Q: How does a nanobody grip a site made mostly of β-strands, where greasy side chains lie among arginines and aspartates? Covering the former sheds water favorably, but burying a charge without a partner is costly. The target is pantoate--beta-alanine ligase (AMP-forming) from Gammaproteobacteria, possibly a single domain of it.

Target sequence: MNNRTAEQRKIAPGLYKVLSSIADKLQAGERDLDEIIAIAGQELNEKGFRADDIQIRDADTLLEVSENSKRAVILVAAWLGDARLIDNKMVELA

Starting nanobody: EVQLVESGGGVVQPGGSLRLSCAASGFTISDNNLFWYRQAAGIERELIASIDSYGSTYYVDSVKGRFTISRDNSENTMYLQMNSLRAEDTGLYYCATLAIGRGRWVVVWGQGTLVTVSS

Computed backbone of the complex, before any changes:
Amino acid sequence: MNNRTAEQRKIAPGLYKVLSSIADKLQAGERDLDEIIAIAGQELNEKGFRADDIQIRDADTLLEVSENSKRAVILVAAWLGDARLIDNKMVELA
Amino acid sequence: EVQLVESGGGVVQPGGSLRLSCAASGFTISDNNLFWYRQAAGIERELIASIDSYGSTYYVDSVKGRFTISRDNSENTMYLQMNSLRAEDTGLYYCATLAIGRGRWVVVWGQGTLVTVSS
């Protein structure tokens, strides 16, 4: 098992759901990244995670998102008990 | 210390194939999104392919159908299979990822491996 599968996403749904919520907001044109990240952190906390670090970066440069960015990568790290879990998702920006 | 090291670059005829490897050390790639970039002379580095921890892939149009990104988590290595190579594929190829350090995501870049497609 070299890659996560659709079934693995079902096993760890809380982290994936928050990641998907960020992606949906970005695809809908929201660009207040600090606010998006803050809401995502709160959603993780409500689901029993302790948010570690959440970032949204330009996927082409791996630097900060700008008005010219075409794609972003969403980076989520959070603790569930003693386990540090991470997930990432690339999204096209409109 | 965390590192990515590319290998497998070389000189190849148009229409030929190469397989690039990106070996990670100092961290485990299994949960990371992994990226291949290339940089031709006089051009900014460009994303060409990525693969997430779920196996979902992205390719730019210019390589779609010719290049295949893959990962082998047990070998802590990512690959780029490049088929039907063209002169415009010539450049330095870099692997990259974002790894979580002491509470902060950081970018890890490889040093690059040179691919030259010429007759």
């Amino acid at each position: 098992m070299n890659n996560r599968t659709a079934e693995q996403r079902k096993i760890a749904p809380g982290l994936y759901k928050v990641l998907s919520s960020i992606a949906d907001k970005l695809q809908a044109g929201e660009r207040d990244l600090d606010e998006i990240i803050a809401i995502a952190g709160q959603e993780l906390n409500e689901k029993g995670f302790r948010a570690d670090d959440i970032q949204i970066r330009d996927a082409d440069t791996l630097l900060e998102v700008s008005e010219n960015s075409k794609r972003a990568v969403i980076l989520v790290a959070a603790w569930l008990g003693d386990a540090r879990l991470i997930d990432n998702k690339m999204v096209e920006l409109a | 210390e965390v590192q990515l090291v590319e290998s497998g670059g070389g000189v190849v005829q148009p229409g030929g194939s190469l397989r690039l490897s990106c070996a990670a050390s100092g961290f485990t790639i299994s949960d990371n999104n992994l990226f291949w970039y290339r940089q031709a002379a006089g051009i900014e580095r460009e994303l060409i392919a990525s693969i997430d921890s779920y196996g979902s892939t992205y390719y730019v149009d210019s390589v779609k159908g010719r290049f295949t990104i893959s990962r082998d988590n047990s070998e802590n290595t990512m690959y780029l299979q490049m088929n039907s190579l063209r002169a415009e594929d010539t450049g330095l190829y870099y692997c990259a990822t974002l790894a979580i350090g002491r509470g902060r995501w950081v970018v890890v870049w490889g040093q690059g491996t040179l691919v030259t497609v010429s007759s």

A: It has to match both shape and chemistry, which we can examine by comparing each mutant with the working design, the best one so far. All structures and binding effects here are computed, not measured. Residues are numbered sequentially along each chain, without an antibody numbering scheme.

Q: What does N32->L do in the nanobody's CDR1?

A: It is predicted to improve binding and becomes the working design. The asparagine only grazes the target's I86 and N88, whereas leucine settles against I86. Pairing these nonpolar side chains probably outweighs the loss of a backbone hydrogen bond from the binder's N33 to target N88.

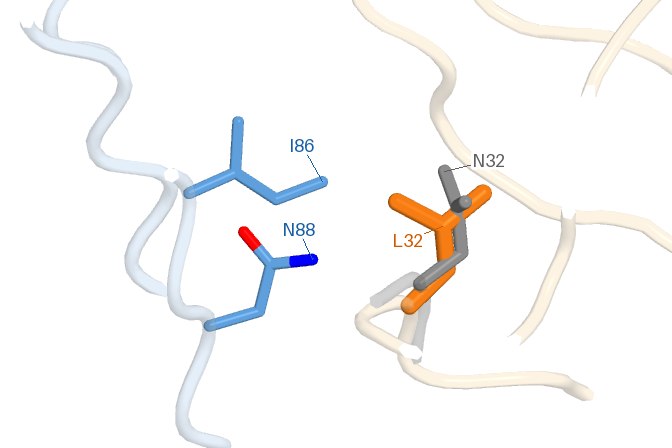
N32->L near target I86 and N88, with the old side chain gray, the new one orange and target residues blue. Only one of the repeated predictions is pictured each time, with dashes for its possible hydrogen bonds; the discussion ignores those that don't recur across predictions.

Q: What about N33->T in CDR1 together with A99->D in CDR3?

A: This mutant comes out ahead in the prediction, and both mutations are kept. T33 lies against target N88 as the asparagine does and restores the backbone hydrogen bond, while the binder's L98 gains contact with target L62. Neither residue at position 99 touches the target steadily. That makes T33 the likelier contributor, though the pairing leaves the credit open.

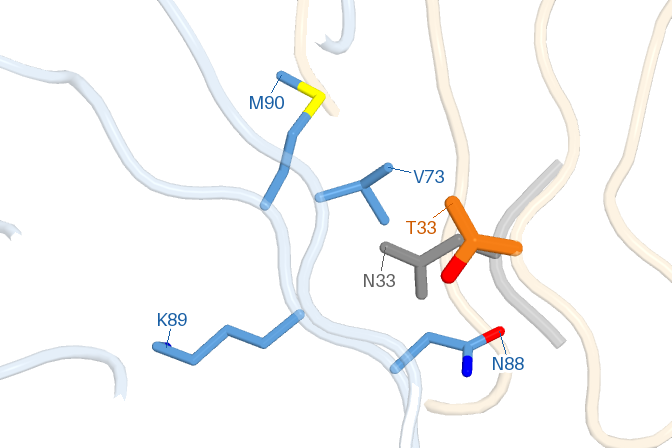
N33->T with target V73, N88, K89 and M90.

Q: How do Y58->D in CDR2 and G101->R in CDR3 fare?

A: They are predicted to impair binding severely, so the working design stays. Y58 hydrogen-bonds to target R71 and rests against R71 and M90, but the short aspartate merely brushes M90. R101 loses the backbone hydrogen bond that glycine makes to target R84. Binder D52 also ends up near the like-charged target D87, and the damage cannot be assigned to either mutation alone.

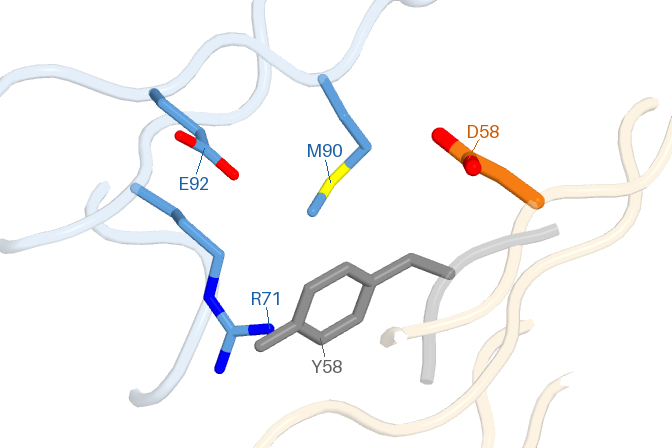
Y58->D with target R71, M90 and E92.

Q: And T33->I in CDR1, combined with G103->F in CDR3?

A: This mutant is expected to be a stronger binder and takes over as the working design. I33 gives up the backbone hydrogen bond to target N88, but still touches that residue and adds target V73, a natural partner for a hydrocarbon side chain. F103, like the glycine, only skims target D52, D53 and R84, although the neighboring binder R102 gains a backbone hydrogen bond to R84. Either mutation could contribute.

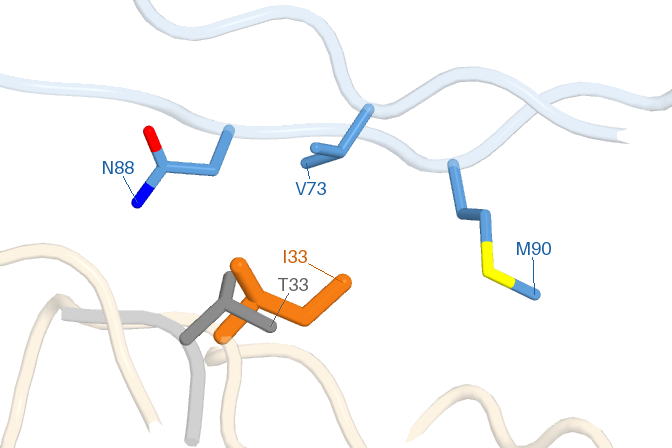
T33->I with target V73, N88 and M90.

Q: What happens with S50->Y in CDR2?

A: Predicted binding is about the same, and serine stays. Tyrosine leans on target M90, which serine hardly reaches, and the binder's I33 and F35 also meet it. However, binder Y58 loses M90, and L47 trades target A59 for R71. The contacts seem to be redistributed without net benefit.

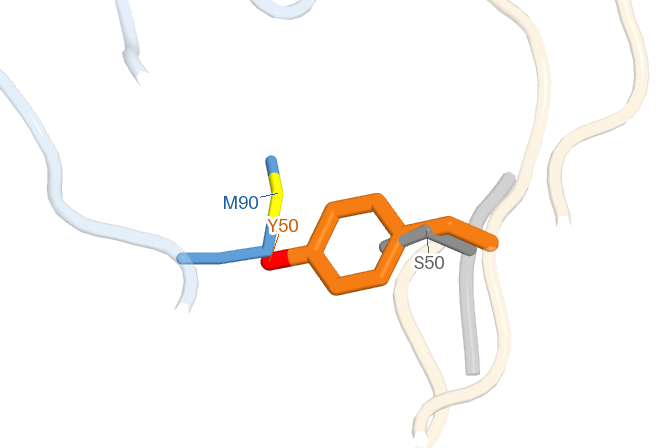
S50->Y with target M90.

Q: Back in CDR1, what does L32->D do?

A: It is predicted to destabilize the complex greatly and is dropped. Leucine's contact with target I86 disappears, and aspartate finds no steady partner. The nanobody shifts, with its I33 and F35 both leaving target V73. Since leucine also outperforms asparagine here, this position appears to favor a nonpolar group beside I86.

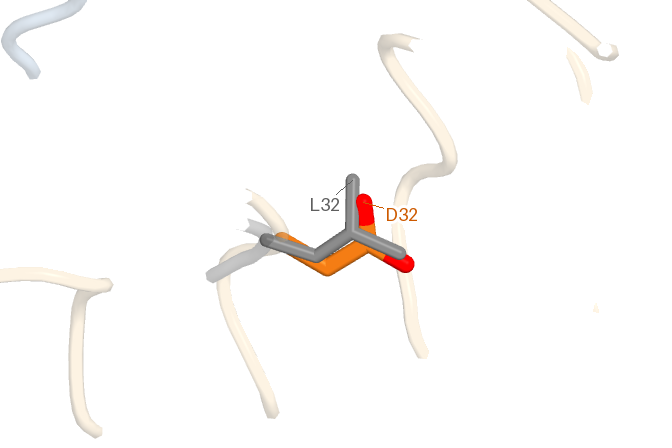
L32->D, with the old binder laid onto the new pose and no target residue close enough to draw.

Q: How does S53->T in CDR2 compare?

A: It comes out level in the prediction and is not adopted. Serine has only glancing contact with target D87, and threonine is similarly peripheral to D87 and R9. The added methyl group apparently has little to press against.

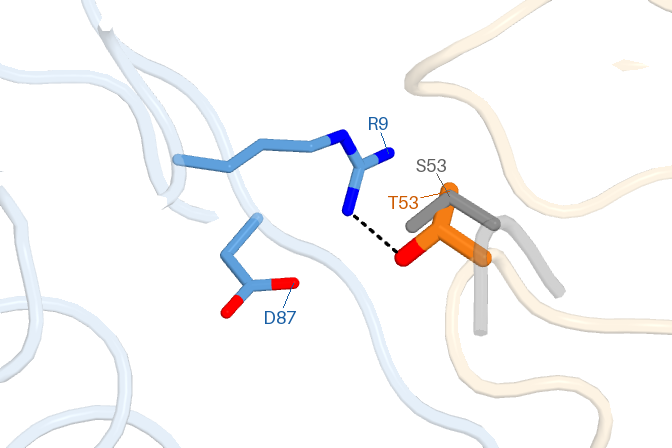
S53->T with target R9 and D87.

Q: What about W105->V in CDR3?

A: The mutant is expected to be a weaker binder, so tryptophan remains. W105 spreads across target D53, Q55, L75, V76, A77 and I86, with hydrogen bonds to D53 and R57. Valine retains D53, Q55 and L75, including its backbone hydrogen bond to D53, but loses the rest. It is probably too small to replace the indole ring, despite new contacts elsewhere, such as binder L98 with target V73.

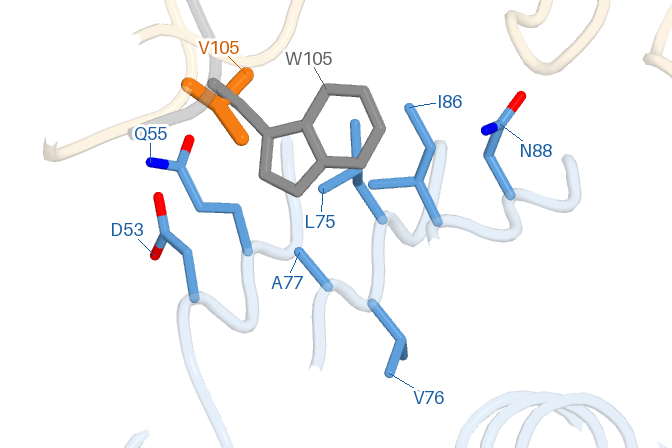
W105->V with target D53, Q55, L75, V76, A77, I86 and N88.

Q: What comes of D31->E and F35->Y, both in CDR1?

A: They come out far behind in the prediction, and neither is kept. In the working design, D31 forms a salt bridge with target R9 and also contacts R4 and I86, while the longer glutamate keeps only I86. F35 sits against target L62 and V73, but tyrosine only brushes V73 and M90. A misplaced charge, a hydroxyl in a greasy patch, or both could be responsible.

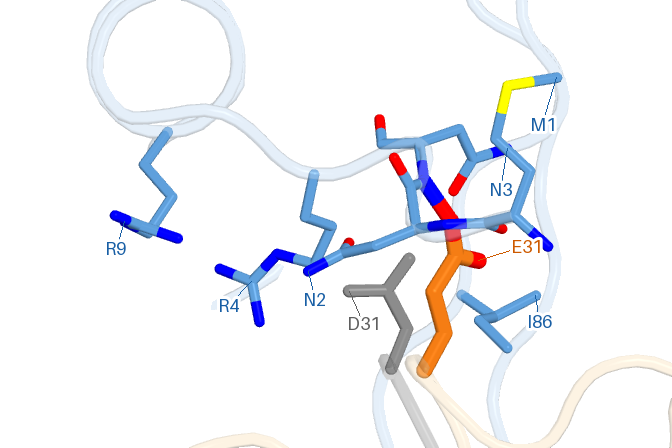
D31->E with target M1, N2, N3, R4, R9 and I86.

Q: And R104->Y with W105->Y, neighbors in CDR3?

A: The pair is predicted to impair binding greatly and is set aside. R104 is only marginally in touch with target D53 and Q55, whereas W105 is extensively engaged, and neither tyrosine holds any steady contact. The pose changes, and binder I100 comes away from target A77 and R84. Losing tryptophan is the likelier cause, given the valine mutant, but R104->Y may share the blame.

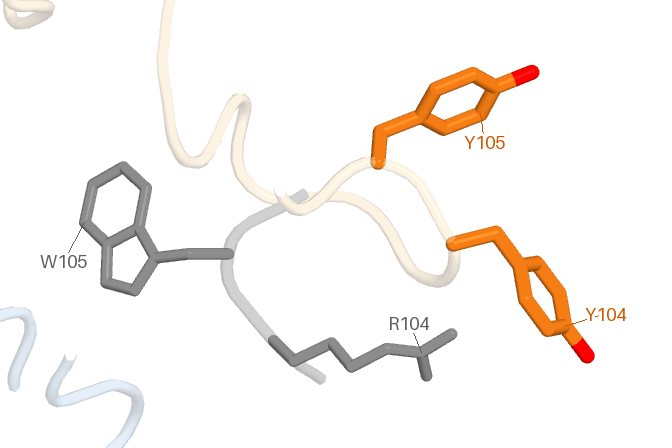
W105->Y and R104->Y, with the old binder laid onto the new pose and no target residue near enough to draw.

Q: What does F103->T do in the same loop?

A: Expected binding is essentially unchanged, so phenylalanine stays. Both side chains hover at the edge of target D52, D53 and R84. The aromatic ring therefore seems dispensable, although this does not tell us whether replacing the original glycine matters.

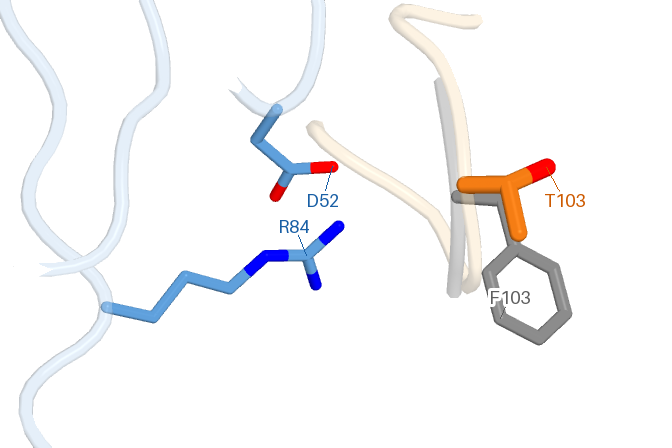
F103->T with target D52 and R84.

Q: How about D31->W in CDR1 with W105->Q in CDR3?

A: This is expected to be a much weaker binder, and it is discarded. W31 makes a backbone hydrogen bond to target N88 but forfeits the salt bridge with R9. Q105 has no lasting contact with the target, and the binder's I100, G101 and R102 all let go of target R84. Removing a charge pair and a broad ring surface together plausibly loosens both loops.

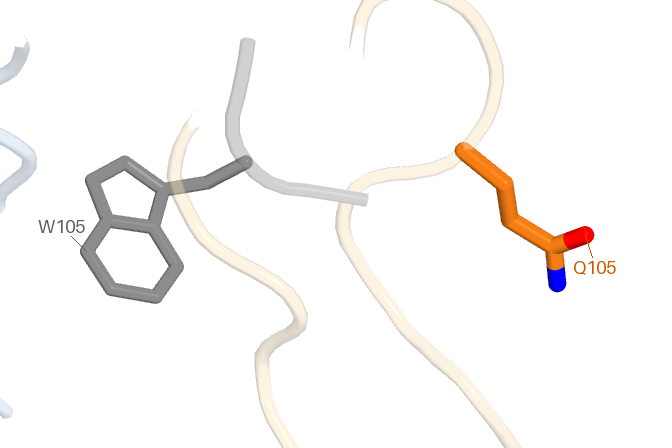
W105->Q, with the old binder laid onto the new pose and no target residue within drawing range.

Q: What if CDR1 takes D31->N and I33->N?

A: The mutations are predicted to destabilize the complex and are not carried forward. N31 keeps target I86 but loses R4 and R9, since a neutral amide cannot form the salt bridge. N33 keeps target N88 but loses V73. The result fits a preference for charge at 31 and hydrocarbon at 33, without separating them.

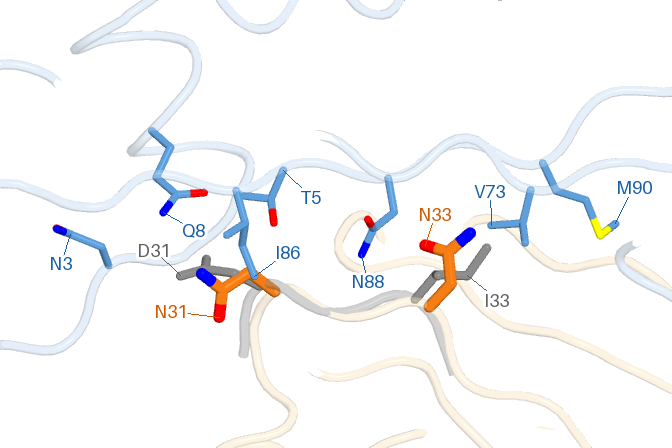
D31->N and I33->N with target N3, T5, Q8, V73, I86, N88 and M90.

Q: How do S50->V in CDR2 and V107->Q in CDR3 perform?

A: The prediction is roughly a tie, leaving the working design in place. V50 makes fuller contact with target M90, and Q107 stays against target L62 while adding a hydrogen bond to its backbone. Meanwhile, binder Y37 loses L62 and binder L98 loses target R57, so gains and losses may cancel.

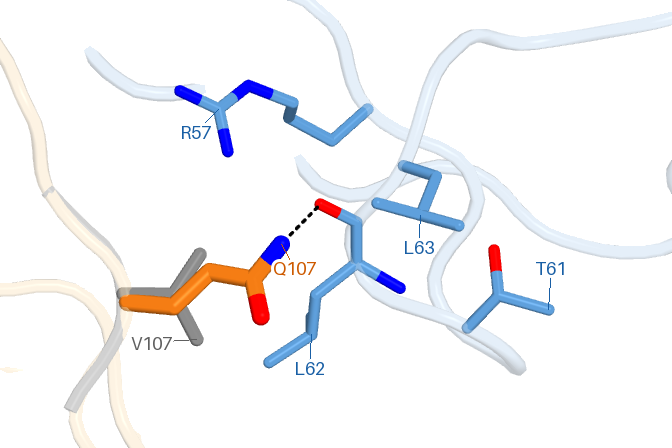
V107->Q with target R57, T61, L62 and L63.

Q: What is the effect of I100->Q in CDR3?

A: It comes out behind in the prediction, and isoleucine is retained. Both residues contact target A77 and R84, but only isoleucine also meets I86. A polar amide probably suits this largely nonpolar spot less well than a branched hydrocarbon does.

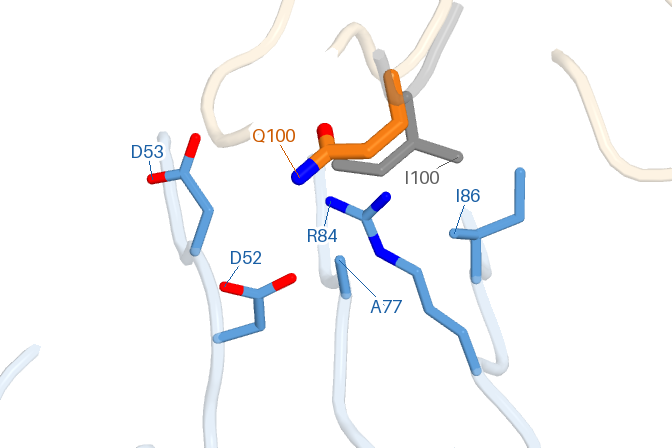
I100->Q with target D52, D53, A77, R84 and I86.

Q: And L98->N, also in CDR3?

A: It is predicted to impair binding severely, so leucine stays. L98 nestles against target R57 and L75, while asparagine only grazes L62, V73 and L75. The nanobody moves, its I100 loses target A77, R84 and I86, and its D99 approaches the like-charged target D53. Leucine and asparagine have similar shapes, which points to polarity as the problem.

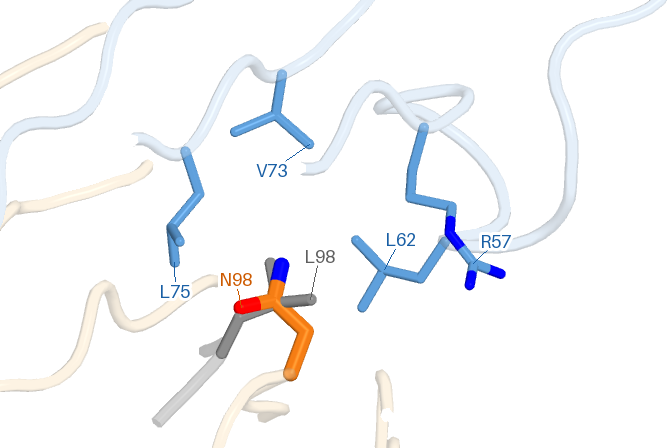
L98->N with target R57, L62, V73 and L75.

Q: Which design is best overall?

A: The one carrying N32->L, N33->I (by way of threonine), A99->D and G103->F. It is expected to be a much stronger binder than the start, and its interface is modelled with confidence.

Its sequence: EVQLVESGGGVVQPGGSLRLSCAASGFTISDLILFWYRQAAGIERELIASIDSYGSTYYVDSVKGRFTISRDNSENTMYLQMNSLRAEDTGLYYCATLDIGRFRWVVVWGQGTLVTVSS

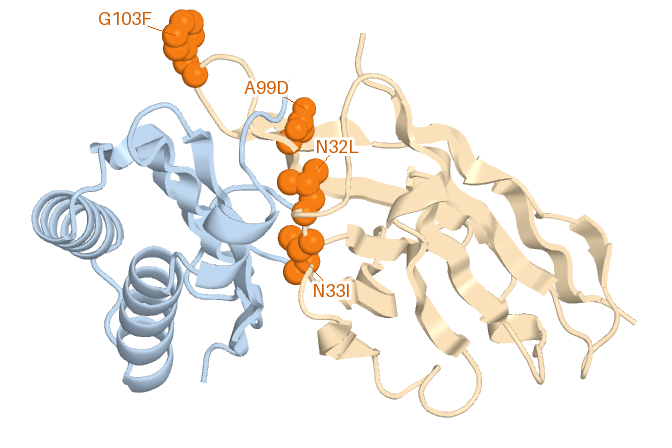
The whole final complex, with the target pale blue, the binder pale orange and side chains that differ from the start as orange spheres.

Q: What does this target want from a binder?

A: The predictions favor nonpolar cover for its strands: binder L32 and I100 on target I86, L98 on target L75, and a broad tryptophan at 105 spanning target D53 to I86. Single mutations support each of these. Paired mutations suggest, less directly, I33 and F35 on target V73, aspartate at 31 beside target R9, and Y58 against target R71 and M90. In the model, the CDR3 backbone also hydrogen-bonds to target R84, while binder Y37, V107 and W109 gather around target L62.

Binder positions 50, 53, 103 and 107 tolerate the substitutions tried, without a predicted gain. The predictions argue against polar replacements at 32, 98 and 100 and against shrinking W105. They also favor caution with conservative-looking changes at 31 and 35, where reach and polarity may matter as much as keeping a charge or a ring.